The starting design is an antibody Fv that sits across helices and neighbouring loops of a thioredoxin family protein from Terrimonas ferruginea. All structures and binding effects described here are computed, not measured.

Target sequence: MRTIICACLLWALPAWSQSAAFSDIMNNALKENKPVVISFSGSDWCLPCMRMHKEIFDTDRFRQATAGYGFYNADFPRRKKNMPAEAVRAVNDSLAARFNPEGKFPFTVVISPAGKLIHSWEGFPDSGIESFYATLQTIRNDYGK

Starting design: VH: QVQLQQSGAELVKPGASVKLSCKASGYTFTSHNLYWVKQRPGQGLEWIGEINPKSGNANFNEKFKSKATLTVDKSSSTAYMQLSSLTSEDSAVYYCTRPPPDDYWGQGTLVTVSA VL: DIQMTQSPASLSVSVGETVTITCRASENIYNLLAWYQQKQGKSPQLLVYAADNLADGVPSRFSGSGSGTQYSLKINSLQSEDFGSYYCQHYFVNPWTFGGGTKLEIK

Computed backbone of the complex, before any changes:
């Protein structure tokens, strides 16, 4: 009798997943006096968004640069199987209406704990990656301890 | 023990200016923004604006941007609000506060504008 | 500006009754909503933050609920010390605005 051992692969969560609700991120940002990065992305169609996640958001450099930030990824997939729950879609649509009204992708904003737009970047910062990180540092220096 | 201690009541004439203070203790002064709130008798609450004590940058409710000036003195852990060109509409209690989820309010400063 | 419409403007109720106060935002505020109690001559005191979280030291007879644009504060089994004014406030974007308030009078 042959014993079949089914090994379940431990799947890594997609780097695009965001488990914390936007309200939780903002309440913590107020409590800790942190700015918040909001990323507007298309995880299953936007090639420069995929590049932005791989080369910036998923790197140790970015984690270190944003240690004093909240982070929210507002994902806008196009394939039906990738659509987030209706409640999450409603939040993302409302954030885009306020902070990305032209519907640009990738689009990255920094907001204050009080929801004031501080800075925005359109697209992947090809020739401006050092300026991108310098701006994050400058903003962070105005916040926290 | 976080405390926001505000300056005492003010009786002032129309057209004058007044400078209110809010001394913070029990936390690192530069770690949180301070907010100012106006309450006239029989009226609700109005948010005036905020100041970031680390940078000194202030943001205002548009309604108050020509009326109020917000500053800080880091060495004394004190925030200030100056109200200019006072009228009877400026007679109110003024609070300094840290925002939700915190629950730290100054005791309020009564400003009375009277001829 | 985000407008906060609070109702009712006043209530006169007996001790032991249940009270519900409502607050409508003119646009989504993402549960970034607080409820305050203000007793006459005192500073406001936080009751609820993030729509449904009780602040420290607040009795469990208080509860907040709601999402999107519709929010409520409920007071079960009203006590005599609950007399005063109640305000909602959003804390999403500049300007942070308050509801018009509710005076709660105890018979």
């Amino acid at each position: 009798m042959r014993t079949i051992i089914c090994a379940c692969l431990l799947w890594a969560l997609p780097a695009w997943s965001q488990s914390a609700a936007f309200s939780d991120i903002m309440n913590n940002a107020l409590k800790e006096n942190k700015p918040v990065v909001i990323s507007f992305s298309g995880s299953d169609w936007c090639l420069p968004c995929m590049r932005m996640h791989k080369e910036i958001f998923d790197t140790d450099r970015f984690r270190q640069a944003t240690a004093g930030y909240g982070f929210y990824n507002a994902d806008f997939p196009r394939r039906k199987k990738n659509m987030p729950a209706e409640a999450v879609r409603a939040v993302n649509d409302s954030l885009a209406a306020r902070f990305n009204p032209e519907g640009k992708f990738p689009f990255t904003v920094v907001i204050s704990p009080a929801g004031k737009l501080i800075h925005s970047w359109e697209g992947f910062p090809d020739s401006g990656i050092e300026s991108f990180y310098a701006t994050l540092q400058t903003i962070r220096n105005d916040y926290g301890k | 023990q976080v405390q926001l201690q505000q300056s005492g009541a003010e009786l002032v004439k129309p057209g004058a200016s007044v400078k209110l203070s809010c001394k913070a203790s029990g936390y690192t002064f530069t770690s949180h923004n301070l907010y100012w709130v106006k309450q006239r008798p029989g009226q609700g609450l109005e948010w005036i604006g905020e100041i970031n004590p680390k940078s000194g940058n202030a943001n205002f409710n548009e309604k108050f941007k020509s009326k109020a000036t917000l500053t800080v003195d880091k060495s004394s852990s004190t925030a200030y609000m100056q109200l200019s060109s006072l009228t009877s509409e400026d007679s109110a209690v003024y609070y300094c506060t840290r925002p939700p989820p915190d629950d730290y309010w100054g005791q309020g400063t009564l400003v009375t504008v009277s001829a | 500006d985000i407008q906060m419409t609070q109702s009712p403007a006043s209530l006169s109720v007996s001790v032991g009754e249940t009270v519900t106060i409502t607050c409508r935002a003119s646009e989504n505020i993402y549960n970034l909503l607080a409820w305050y109690q203000q007793k006459q001559g005192k500073s406001p005191q936080l009751l609820v933050y993030a729509a449904d979280n009780l602040a420290d030291g607040v009795p469990s007879r208080f509860s907040g609920s709601g999402s999107g644009t519709q929010y409520s504060l409920k007071i079960n089994s009203l006590q005599s010390e609950d007399f005063g004014s109640y305000y909602c406030q959003h804390y999403f974007v500049n300007p942070w605005t308050f509801g018009g308030g509710t005076k709660l009078e105890i018979k």

Binder residues are marked VH or VL and numbered sequentially along each chain, not by an antibody scheme. VL Tyr91, VL Trp96 and VH Pro99 gather around target Leu30. VL Tyr30 and VL Phe92 cover a largely hydrophobic patch around target Phe22, and VL Glu27 forms a salt bridge with target Arg98. CDR-H2 meets the target's C-terminal stretch, where VH Asn52 and VH Lys54 hydrogen-bond to the backbone.

Step 1 is VH His32→Tyr in CDR-H1, where the histidine hydrogen-bonds to the backbone of target Lys31. Predicted affinity is about the same, so the starting design remains the parent, the best design so far. The tyrosine lies against target Lys145 and hydrogen-bonds to it, while VL Leu32 picks up target Asn27. Trading one polar contact for another probably evens out.

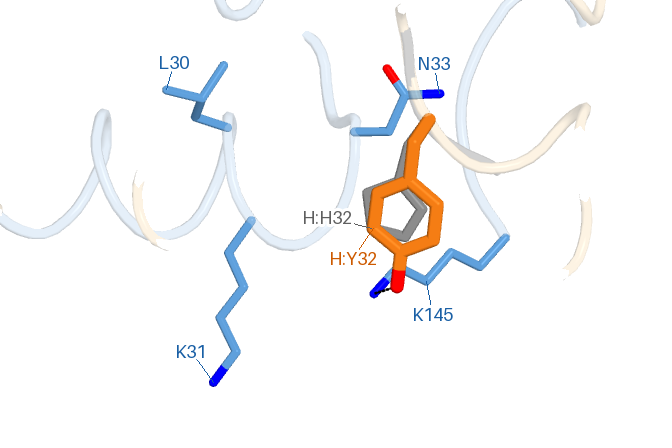
VH His32→Tyr, with the old side chain in gray, the new one in orange, and target Leu30, Lys31, Asn33 and Lys145 in blue. Each close-up shows one of several predicted models, with close polar atoms joined by dashes; the description keeps to bonds found in a majority of the models.

Step 2, VH Lys54→Ser, changes the CDR-H2 residue that hydrogen-bonds to the backbone of target Tyr143. The variant is predicted to bind worse and is dropped. Serine only grazes target residues 141 to 144, and VH Ser31 loses target Lys145. New hydrogen bonds, from VH Asn33 to target Asn33 and between the backbones of VL Asn94 and target Ala114, apparently cannot make up for the lysine's reach.

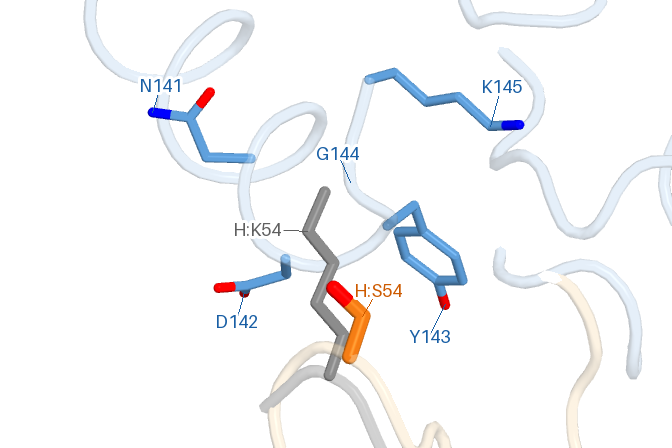
VH Lys54→Ser beside the target stretch from Asn141 to Lys145.

Step 3 makes VL Trp96→Tyr in CDR-L3. The tryptophan rests against target Leu30 and Ala114. Predicted affinity decreases sharply, and the parent stays. The variant cannot be placed reliably on the target, so its contacts are unknown. The broad indole may span the gap between helix and loop in a way that a single ring cannot.

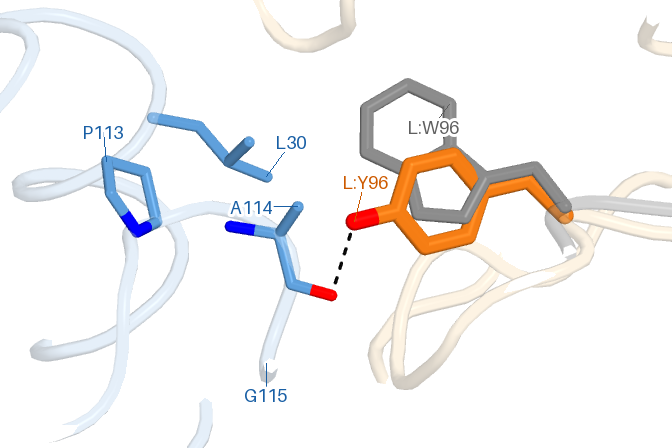
VL Trp96→Tyr with target Leu30, Pro113, Ala114 and Gly115.

Step 4 is VL Phe92→Ile, also in CDR-L3, where the ring nestles against target Phe22, Arg98 and Phe99. The predicted effect is strongly negative, and the mutation is discarded. No dependable binding geometry emerges. A flat ring suits aromatic neighbours and an arginine side chain, and a β-branched residue is likely a poor substitute.

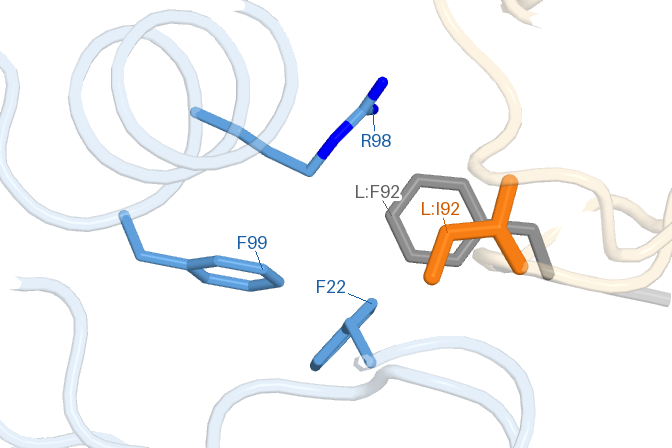
VL Phe92→Ile with target Phe22, Arg98 and Phe99.

Step 5 tries VL Phe92→Leu against the same patch. This is expected to reduce affinity, so phenylalanine stays. Leucine merely brushes target Phe22, Ala114 and Gly115, and VL Tyr30 loses target Leu95 while gaining a hydrogen bond to target Ser94. Hydrophobicity alone seems insufficient to hold the ring's partners.

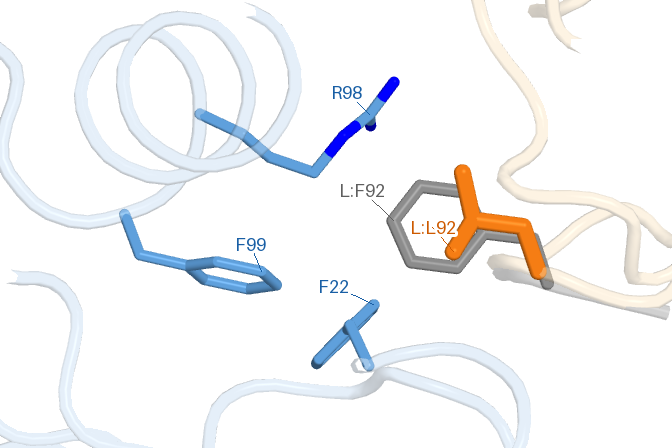
VL Phe92→Leu with target Phe22, Arg98 and Phe99.

Step 6 is VL Tyr91→Pro. This CDR-L3 tyrosine hydrogen-bonds to target Asn27 and lies against both it and Leu30. Predicted affinity decreases, and the parent is retained. Proline keeps only the contact with target Leu30, which suggests that reaching Asn27 is a real part of the tyrosine's contribution.

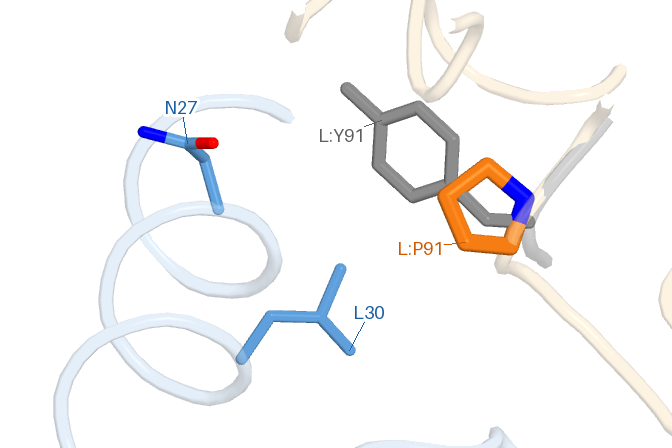
VL Tyr91→Pro beside target Asn27 and Leu30.

Step 7, VL Phe92→Met, puts a flexible chain in place of the ring that meets target Phe22, Arg98 and Phe99. The design is predicted to bind far worse and is set aside. Its position on the target is uncertain. Methionine is close to phenylalanine in size, so the missing feature may be a rigid aromatic face.

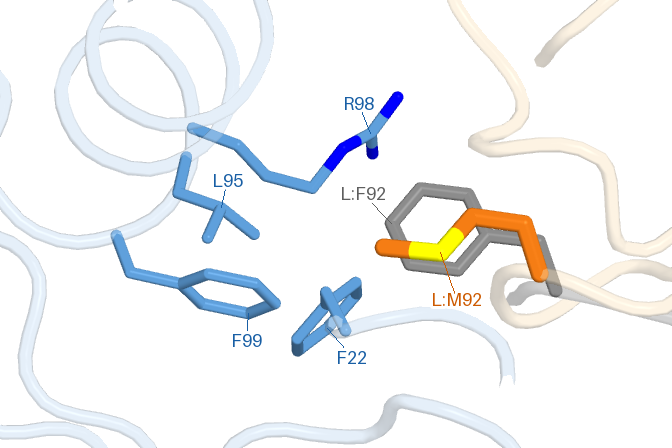
VL Phe92→Met with target Phe22, Leu95, Arg98 and Phe99.

Step 8 replaces the same ring through VL Phe92→Pro. Predicted affinity decreases greatly, leaving the parent unchanged. There is again no trustworthy arrangement to inspect. Proline might distort the loop, but the simplest reading of all four substitutions is that this patch favors an aromatic side chain.

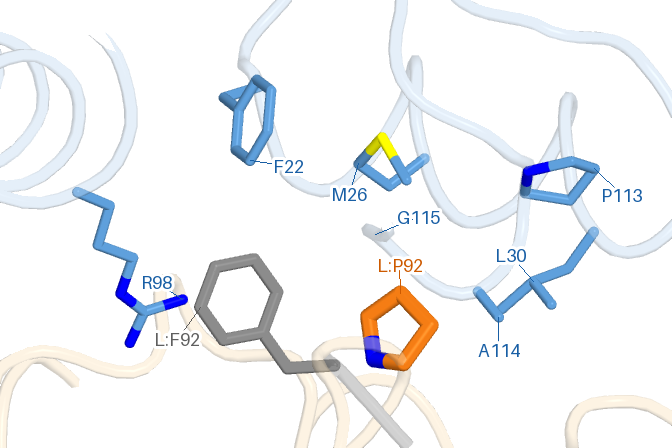
VL Phe92→Pro among target residues including Phe22, Met26, Leu30 and Arg98.

Step 9 is VL Asn94→Gln, at a CDR-L3 position that only just reaches target Ala114. Predicted affinity increases, and this variant becomes the parent. Glutamine now rests properly against that alanine. Its extra methylene probably closes a small gap while preserving the polar amide.

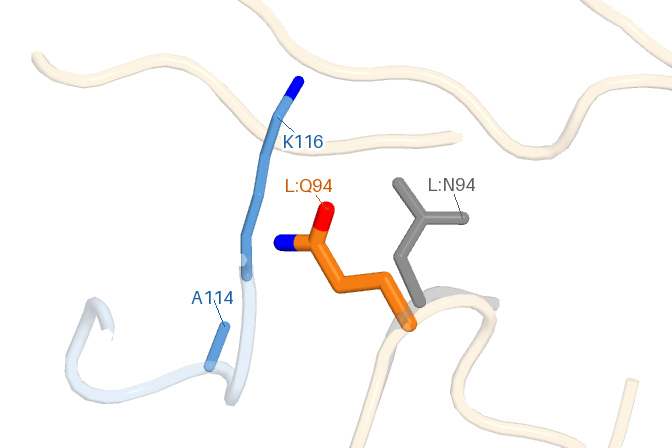
VL Asn94→Gln beside target Ala114 and Lys116.

Step 10 makes VH His32→Gln, replacing the histidine that hydrogen-bonds to the backbone of target Lys31. The predicted effect is strongly positive, and the mutation is carried forward. Glutamine bonds to the backbone of target Leu30 instead, and VL Leu32 gains contact with target Asn27. That secondary contact also appears with tyrosine in step 1, without predicted benefit. The likelier explanation is therefore a flexible amide finding a better backbone hydrogen bond than either ring can.

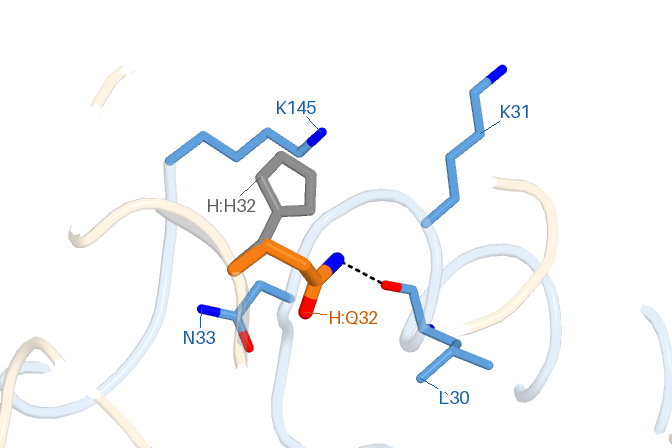
VH His32→Gln with target Leu30, Lys31, Asn33 and Lys145.

Step 11 is VH Ser31→Asn in CDR-H1. In the current parent, the serine touches target Lys145 and uses its own backbone to hydrogen-bond to target Asn33. The predicted effect is neutral, and serine stays. Asparagine preserves both interactions, as is plausible when the bond comes from the main chain. An added hydrogen bond from VH Lys54 to the backbone of target Gly144 brings no evident benefit.

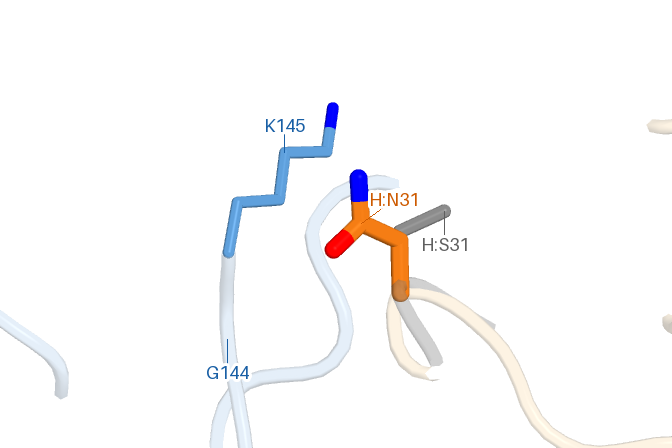
VH Ser31→Asn beside target Gly144 and Lys145.

Step 12 is VL Tyr30→Val in CDR-L1. The tyrosine spreads over target Phe22, Val91, Ser94 and Leu95 and hydrogen-bonds to the Leu95 backbone. The variant is predicted to bind better and takes over as parent. Valine keeps only target Phe22 and Val91, but contacts shift elsewhere: VL Phe92 gains target Leu95, VL Leu32 exchanges target Asn27 for Ser23, VH Tyr35 meets target Ala114, and VL Val93 leaves target Gly115. A compact hydrophobic residue may let the surrounding loops settle more favorably, outweighing the lost hydrogen bond.

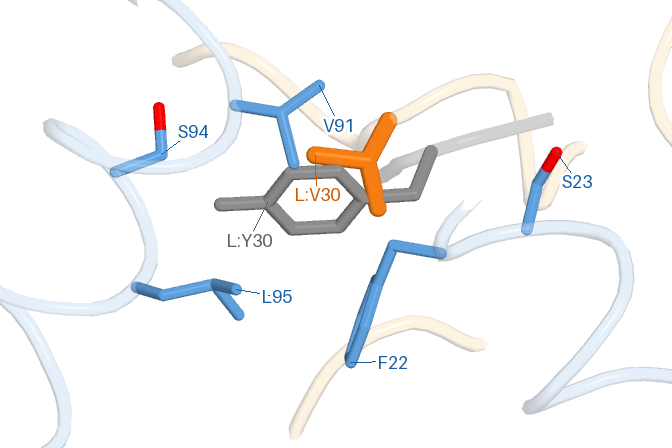
VL Tyr30→Val with target Phe22, Ser23, Val91, Ser94 and Leu95.

Step 13, VH Glu50→Tyr, alters a CDR-H2 residue in marginal contact with target Ala114. The mutation is expected to reduce affinity and is not kept. Tyrosine does press against the alanine, but VH Tyr35 loses its own contact there, and the backbone bond from VH Ser31 to target Asn33 disappears. The ring probably crowds an occupied space and nudges CDR-H1 away.

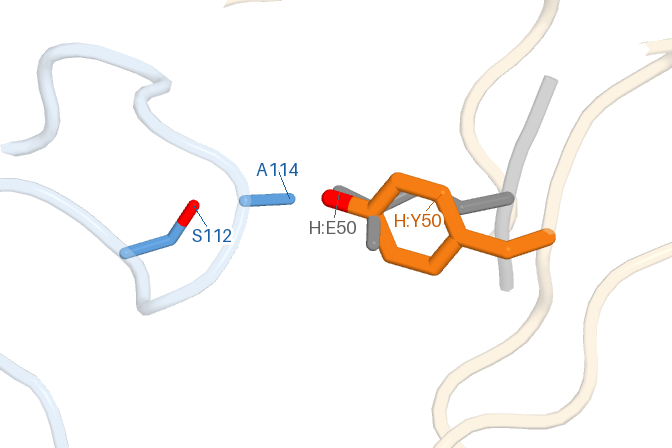
VH Glu50→Tyr near target Ser112 and Ala114.

Step 14 repeats VH Ser31→Asn, now with VL Val30 present. The serine still contacts target Asn33 and Lys145. Predicted affinity is essentially unchanged, and the parent stands. Asparagine again reproduces the serine's interactions, so its amide seems to find nothing extra to do.

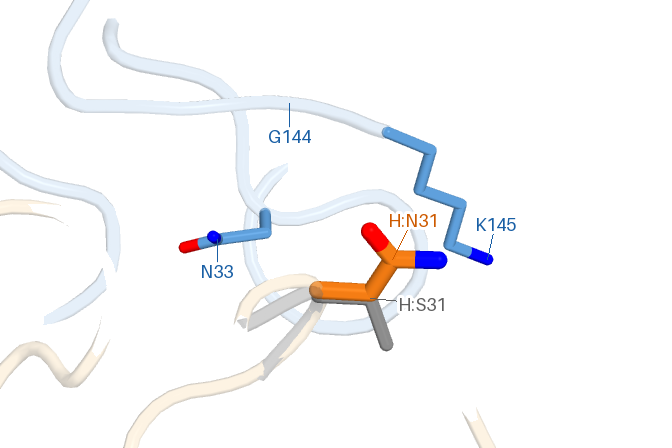
VH Ser31→Asn with target Asn33, Gly144 and Lys145.

Step 15 is VL Asn31→Tyr in CDR-L1, where the asparagine skims target Ser23. The variant is predicted to bind about as well as the parent and is not adopted. Tyrosine reaches over to target Val91. The contacts do not explain why this added packing yields no gain.

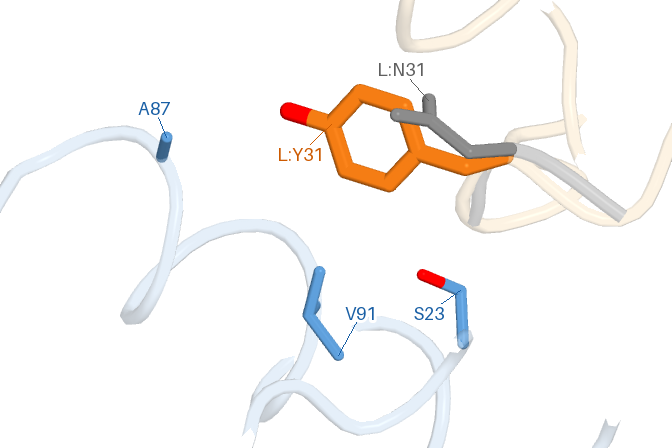
VL Asn31→Tyr with target Ser23, Ala87 and Val91.

Step 16 makes VL Tyr91→Trp, replacing the residue that covers target Asn27 and Leu30 and hydrogen-bonds to the former. Predicted affinity decreases steeply, so tyrosine is retained. Tryptophan touches both residues but lacks the hydrogen bond. VH Tyr35 also loses target Ala114, and VL Val93 loses target Phe99. Proline and tryptophan both forfeit the bond to target Asn27, and the bulkier indole may additionally push other parts of the interface apart.

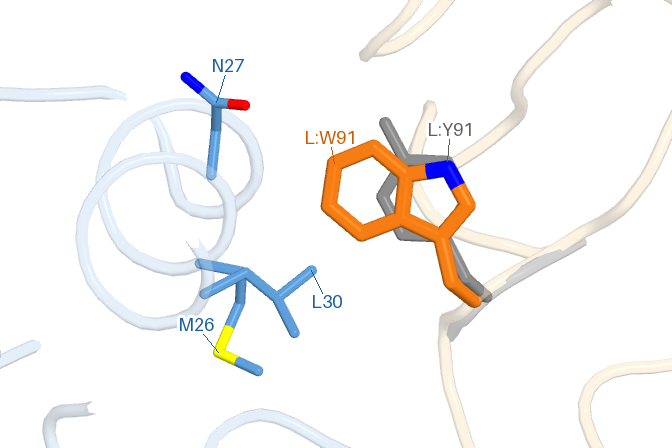
VL Tyr91→Trp beside target Met26, Asn27 and Leu30.

Step 17 is VH Ser31→Glu, placing a negative charge where serine touches target Lys145 and bonds through its backbone to target Asn33. The predicted effect is negligible, and serine remains. Glutamate makes the same contacts, with no salt bridge to the lysine. As the target's terminal residue, that lysine may be too mobile and exposed to reward a nearby charge.

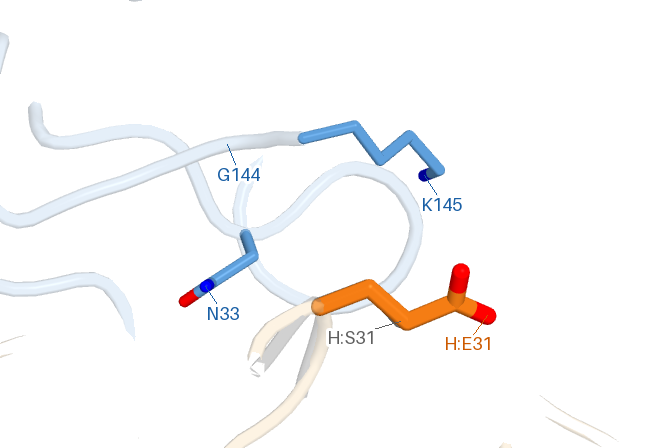
VH Ser31→Glu with target Asn33, Gly144 and Lys145.

The best design overall is the parent established in step 12, carrying VL Asn94→Gln, VH His32→Gln and VL Tyr30→Val. It is predicted to bind far better than the starting design, and its interface is modelled with confidence.

Final design: VH: QVQLQQSGAELVKPGASVKLSCKASGYTFTSQNLYWVKQRPGQGLEWIGEINPKSGNANFNEKFKSKATLTVDKSSSTAYMQLSSLTSEDSAVYYCTRPPPDDYWGQGTLVTVSA VL: DIQMTQSPASLSVSVGETVTITCRASENIVNLLAWYQQKQGKSPQLLVYAADNLADGVPSRFSGSGSGTQYSLKINSLQSEDFGSYYCQHYFVQPWTFGGGTKLEIK

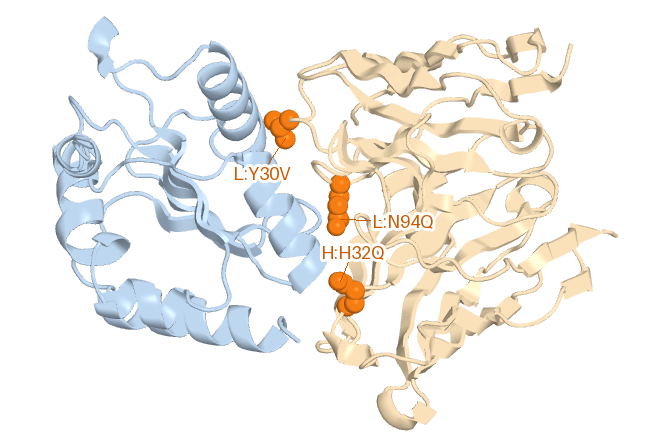
The whole final complex, with the target in pale blue, the binder in pale orange and the side chains that differ from the start as orange spheres.

For this target, the predictions favor an aromatic core in CDR-L3, with each ring matched to its site. VL Tyr91 combines packing on target Leu30 with a hydrogen bond to Asn27. VL Phe92 sits against target Phe22 and Leu95 in the final design, and VL Trp96 spans target Leu30 and Ala114, also hydrogen-bonding to the alanine's backbone. Every replacement tried at these three positions is predicted to bind worse, including swaps of one aromatic residue for another.

Around that core, the predictions favor flexible polar side chains with enough reach: glutamine at VH 32 for the backbone of target Leu30, lysine at VH 54 for the backbone of target Tyr143, and glutamine at VL 94 against target Ala114 and Lys116. At VL 30 they prefer compact valine to tyrosine beside target Phe22 and Val91. VH 31 and VL 31 tolerate the mutations tried but offer no predicted gain. The changes to avoid are replacing the CDR-L3 rings, shortening VH Lys54 to serine, and adding a bulky ring at VH 50, where a new contact appears to come at the expense of existing ones.